# Fitting a minibinder to an antitoxin's toxin-binding domain

An arginine on a loop marks one end of this site, and from there a helical surface runs past a mix of charged side chains to a patch of leucine, isoleucine and methionine. The target is an antitoxin Xre/MbcA/ParS-like toxin-binding domain-containing protein from Pseudomonadota, and the binder is a 91-residue miniprotein that meets it with its third and fourth helices. Nothing was measured: every structure and outcome here is a computed prediction.

Target: MQKMNLEDRIALTRAVVGLLDSWGVGAAGQIALLALPAGTRPGAVRQFRQNTAFPESEQVMERIEHLIGIADALRTSYPRNAHMGNIWMNRTNHRFDDRTPLAAMLEDGLGGIIAVRTHLDCAYDWYISGSDGASR

Starting binder: DSVYDLLDRLIRLARRYNPRAAEELSELKEYLRRYPSDDLKRDFKEMVELRYLFLRAMERMGSPDYFDRRFIFVVRRLRFVIERYRAEERR

Co-folded model of the target and the binder:
Amino acid sequence: MQKMNLEDRIALTRAVVGLLDSWGVGAAGQIALLALPAGTRPGAVRQFRQNTAFPESEQVMERIEHLIGIADALRTSYPRNAHMGNIWMNRTNHRFDDRTPLAAMLEDGLGGIIAVRTHLDCAYDWYISGSDGASR
Amino acid sequence: DSVYDLLDRLIRLARRYNPRAAEELSELKEYLRRYPSDDLKRDFKEMVELRYLFLRAMERMGSPDYFDRRFIFVVRRLRFVIERYRAEERR
């Protein structure tokens, strides 16, 4: 029971670190985006990449859920081309005060993460709503 | 692990919390079998794996209502990817 859940959590941890690596987020940034406990050292990210699960925390899991939501939205916006989502994440954007979306997330914390997800989800809602003629 | 194996795992998990979503995921799996492309399979695999791992880890922590909504969200996102592929093929 605990062993099986731990293995799944280690796999999730590695997948999340891999996602953040693909966005170009360094160890300190990953710690901040994930809201890992104060005192977590950058070396811990190396361990998470290998075989260590994130600490159990509702806050960390909330962060992971939002980050996965962003990844899903980028995949639906840029099918076939993960590079385009990566480029979007790292290109300055007037919607985030001429910062990159990644910079907004790192600087603004949870509020920045939610703002990026909301922007991407609005684009999805726009696509869906276009057949209904609802929003512009 | 193949995208089909990952989908089977996600479907099995969904059956416990949202049987309708499990049926819809099965329909999406069948669509993928009928119209496979390397790009679509890769997109599905990445999305399904990450969501399965997250929901599996949350199984001990989340309420049944939490899972019900998350499976609906997964289905909608996967359908949207298919729609994007169909739209691109028509153009």

Each trial made one mutation in the current lead, which at first was the starting binder.

## Helix 3 and the target's N-terminal region

The first trial, Leu50Glu, replaced a binder leucine resting against the target's Ala15 and Ile68. The prediction was affinity-neutral. The glutamate kept Ile68 and formed a salt bridge with the target's Arg75, but it sat near the like-charged Asp72, and the binder's Asp43 lost its own bridge to Arg75. Gains and losses probably cancelled.

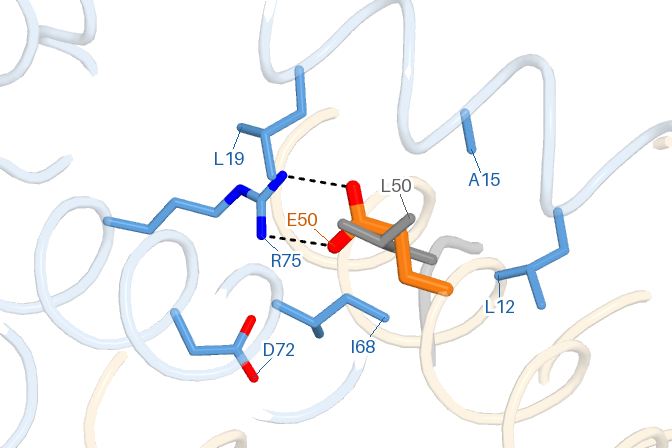
Leu50Glu, with the old side chain in gray, the new one in orange and target residues, including Ala15, Ile68, Asp72 and Arg75, in blue. Dashes in these pictures mark polar contacts in a single prediction; only those that persist from model to model count as bonds in the text.

Arg60Phe changed a residue that only grazed the target's Met1 and Asn5. In the model, it appeared to leave binding unaffected. The ring merely brushed Gln2 and Met4, so there was probably little to win or lose.

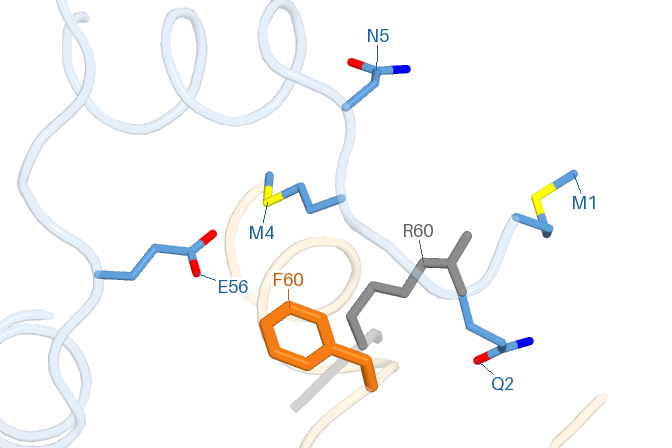
Arg60Phe beside the target's Met1, Gln2, Met4 and Asn5.

Arg56Ile removed an arginine that lay against the target's Met4 and Asp8 and paired with the latter's charge. No effect on affinity was expected. Isoleucine still touched Asp8 without the salt bridge, suggesting that this charge pair contributed little.

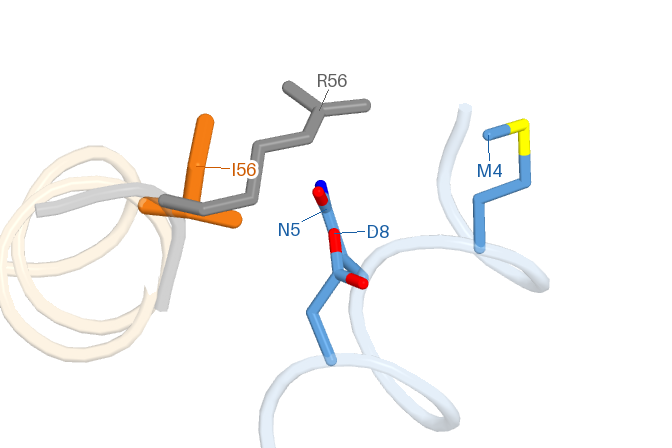
Arg56Ile with the target's Met4, Asn5 and Asp8.

Met47Phe altered a methionine leaning on the target's Arg75. The predicted result was a large loss of binding. The ring reached both Asp72 and Arg75, but the binder's Asp39, Asp43 and Arg84 each lost a contact. A rigid ring may fit poorly where a flexible chain could adapt, unsettling the polar contacts nearby.

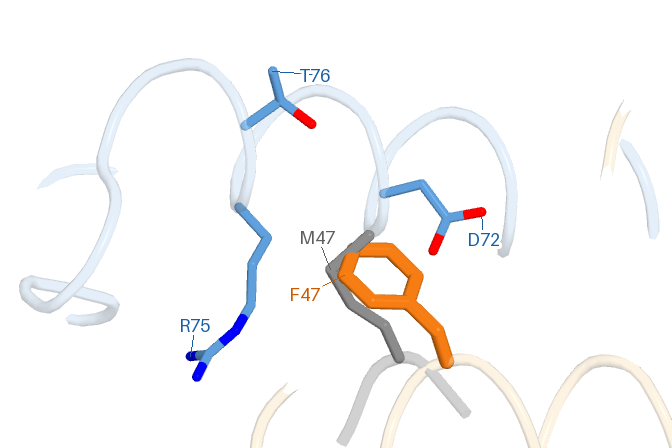
Met47Phe with the target's Asp72, Arg75 and Thr76.

Leu53Gln put a polar side chain where leucine met the target's Ala11 and Leu12. Modeled engagement was comparable to the current lead's. Glutamine kept both contacts, presumably because its carbon stem could stand in for leucine.

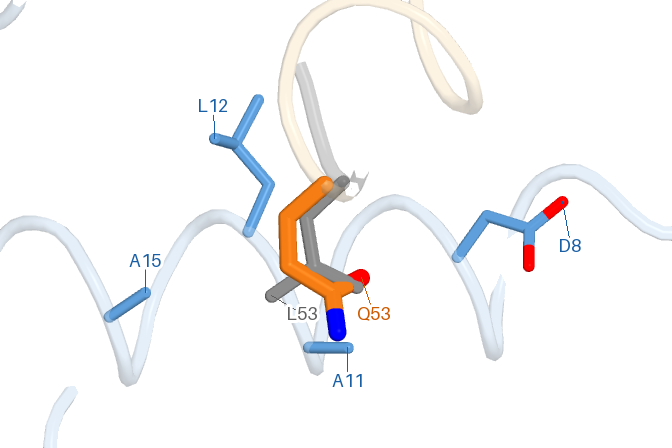
Leu53Gln near the target's Ala11 and Leu12.

## The charged and nonpolar stretches of helix 3

Glu46Arg reversed the charge of a residue that formed a salt bridge with the target's Arg75. Carrying it, the binder was predicted to be weaker than the current lead. It settled into a different pose, with the new arginine only skimming Gln2 and Lys3. Replacing attraction to Arg75 with repulsion likely made the original arrangement unfavorable.

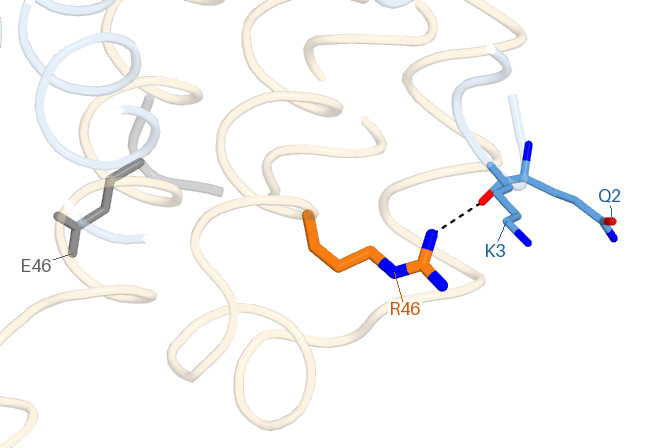
Glu46Arg with the target's Gln2 and Lys3, the earlier binder overlaid on the variant's pose.

Ala57Val enlarged an alanine that hardly reached the target's Arg9, Leu12 and Met61. The mutation was predicted to enhance affinity, and this design became the current lead. Valine nestled against all of them and Asp8, while the binder's Met61 picked up the target's Glu56 and the binder's Arg56 eased away from Asp8. The added methyl groups probably filled a hollow that alanine had left open.

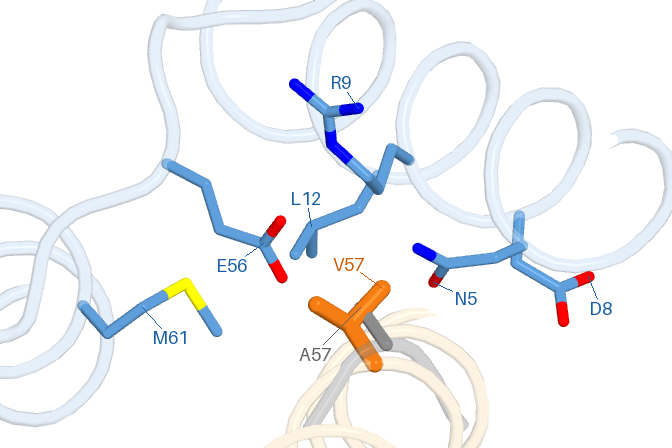
Ala57Val among the target's Asp8, Arg9, Leu12 and Met61.

Asp39Ile replaced an aspartate that lay against the target's loop arginine, Arg80, in a salt bridge. In the model, it severely impaired binding. Isoleucine found no lasting partner, the pose shifted, and the binder's Asp43 lost its hydrogen bond to the Arg80 backbone. The aspartate's charge seems to help hold this end of the helix in place.

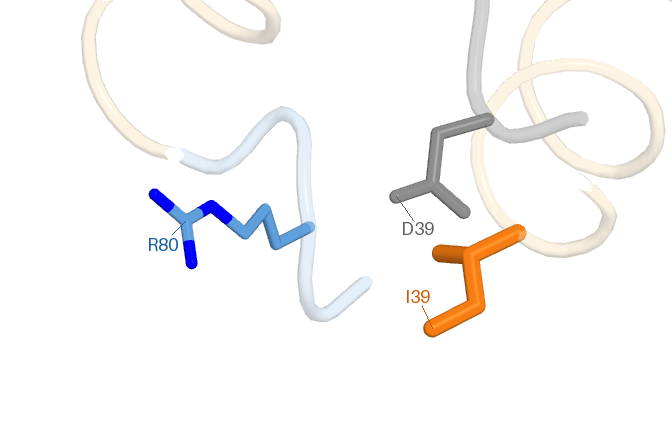
Asp39Ile and the target's Arg80.

Met47His returned to the methionine that, in the current lead, touched the target's Asp72 and Arg75. The expected effect on affinity was strongly detrimental. The binder could not be placed with confidence, so its contacts offer no explanation. Together with the phenylalanine result, this suggests the position accommodates rings poorly, whether polar or not.

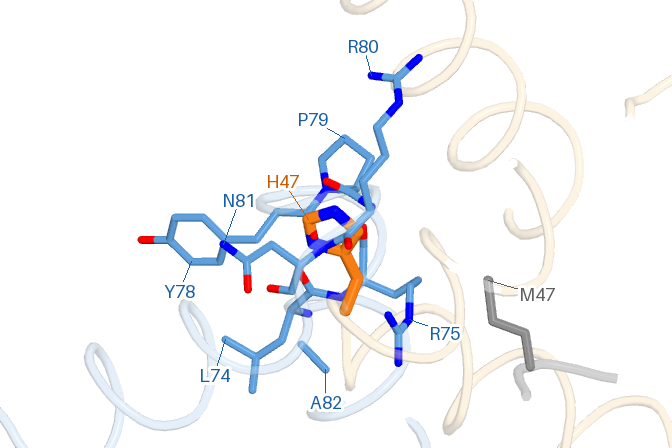
Met47His overlaid on the earlier design's pose, near the target's Arg75, Tyr78 and Arg80.

Arg51Gln changed an arginine that rested on the target's Ile68 and formed a salt bridge with Asp72. The predicted result was no real change in binding. Glutamine hydrogen-bonded to Asp72 instead, which was apparently an adequate substitute.

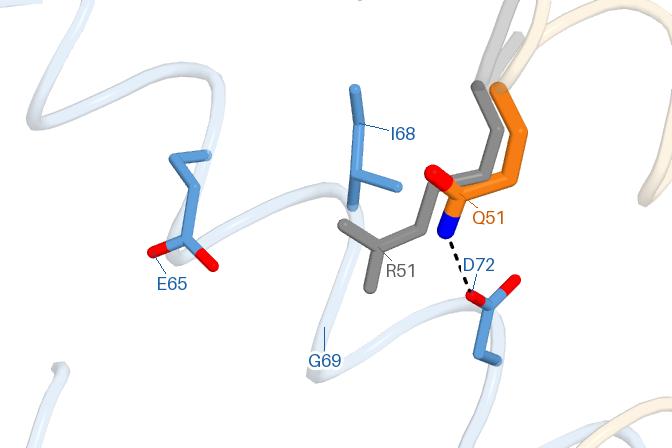
Arg51Gln with the target's Ile68 and Asp72.

## Helix 4 and the surface around the target's Thr76

Arg77Glu reversed the charge of a well-connected binder residue. The arginine touched the target's Asp72, Ala73 and Tyr124, hydrogen-bonded to Thr76 and formed a salt bridge with Asp121. Modeled engagement fell far below the current lead's. The glutamate kept Tyr124 but sat close to Asp72, and the pose shifted, costing contacts along helix 3 as others formed. An acid between the target's aspartates was probably repelled where arginine had been attracted.

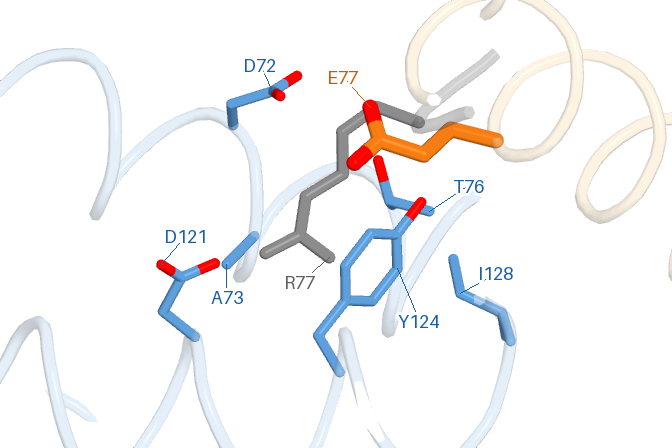
Arg77Glu with the target's Asp72, Thr76, Asp121 and Tyr124.

Phe80Gln swapped out a binder ring that lay against the target's Thr76 and Tyr124. Carrying it, the binder was predicted to be stronger, and it became the current lead, with Val57 retained. Glutamine kept both partners and the binder's Arg84 gained contact with Tyr124, although Arg77 lost that contact and its hydrogen bond to Thr76. A slimmer, polar side chain may suit these hydroxyl-bearing neighbors, but the contacts alone do not explain the gain.

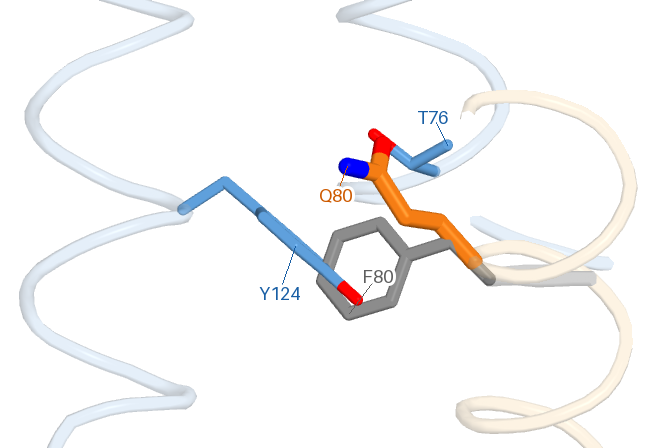
Phe80Gln beside the target's Thr76 and Tyr124.

## The middle of the interface and its polar edges

Leu50Met revisited a leucine that now touched only the target's Ile68. The prediction was affinity-neutral. Methionine stretched to Ala15 and Leu19 as well, while the binder's Asp43 drew back somewhat from Arg75. Since glutamate was also tolerated, this position seems fairly indifferent to side-chain chemistry.

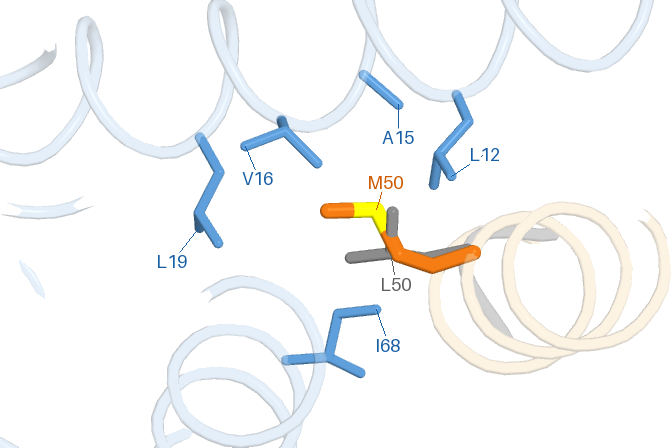
Leu50Met with the target's Ala15, Leu19 and Ile68.

Glu88Asn shortened and neutralized a helix 4 residue that formed a salt bridge with the target's Arg80. In the model, it appeared to impair binding. Asparagine scarcely reached Pro79 and Arg80, the binder's Asp39 lost its bridge to Arg80 too, and Arg84 left the target's Tyr127. The glutamate may have helped position the loop arginine for both acids.

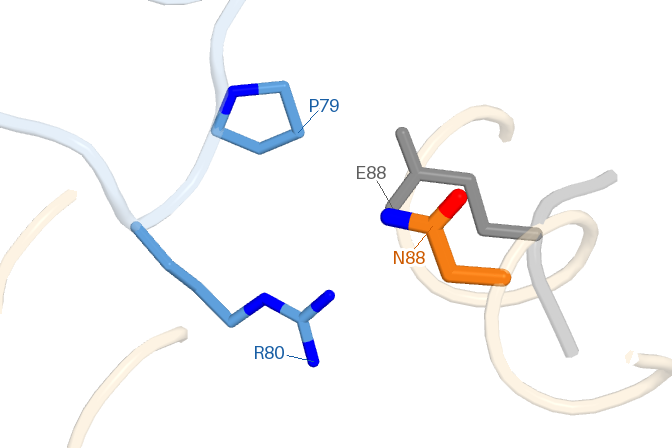
Glu88Asn near the target's Pro79 and Arg80.

Ser37Asp added a charge at a binder loop position with no consistent target contact. No effect on affinity was expected. The aspartate formed a salt bridge with the target's Arg80, as did the binder's Glu89, and Tyr85 hydrogen-bonded to that arginine's backbone. With acidic partners already present, more perhaps had little to add.

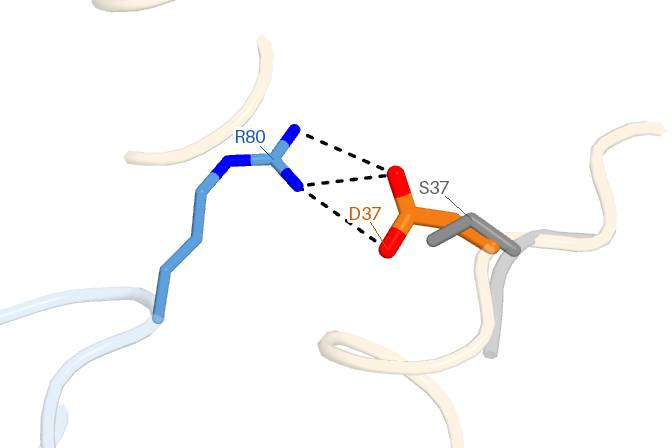
Ser37Asp and the target's Arg80.

Arg70Gln neutralized a helix 4 arginine that lay against the target's Glu65 in a salt bridge. The predicted result was essentially unchanged binding. Glutamine stayed in touch with Glu65, and the binder's Arg51 took over the charge pairing, which may have made up for the loss.

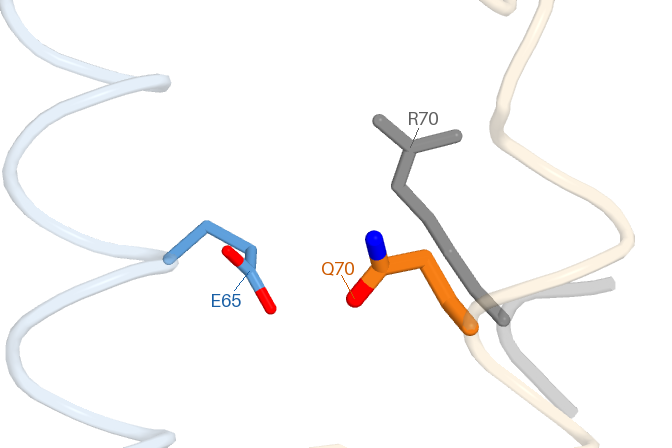
Arg70Gln and the target's Glu65.

## The whole interface

The best design carried Ala57Val/Phe80Gln. It was predicted to bind far better than the starting binder, with a confidently modeled interface.

Final binder: DSVYDLLDRLIRLARRYNPRAAEELSELKEYLRRYPSDDLKRDFKEMVELRYLFLRVMERMGSPDYFDRRFIFVVRRLRQVIERYRAEERR

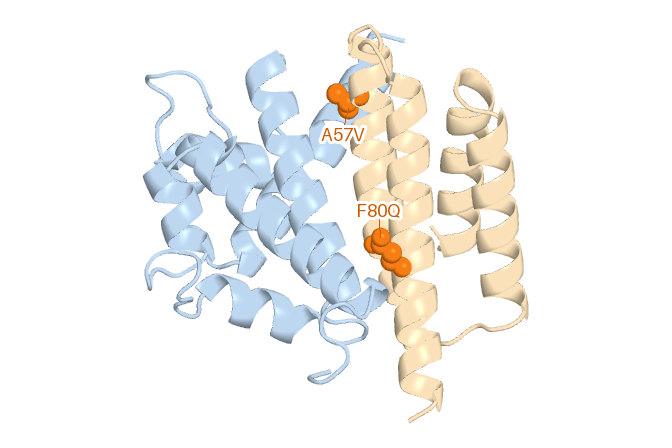
The final complex, with the target in pale blue, the binder in pale orange and the side chains of Ala57Val/Phe80Gln as orange spheres.

The predictions favor matching charges at a few specific places: acids at binder positions 39 and 88 for the target's Arg80, an acid at 46 for Arg75, and arginine at 77 near Asp72 and Asp121. They also favor flexible methionine at 47, valine rather than alanine at 57 against the target's Leu12 and Met61, and glutamine rather than phenylalanine at 80. The binder's Asp43, Phe54 and Arg84 were well engaged in the model, but were never varied.

Binder positions 37, 50, 51, 53, 56, 60 and 70 tolerated the mutations tried, so an extra salt bridge or contact did not guarantee a predicted gain. What the predictions argue against is a ring at 47, a reversed charge at 46 or 77, and removing the acid at 39 or 88.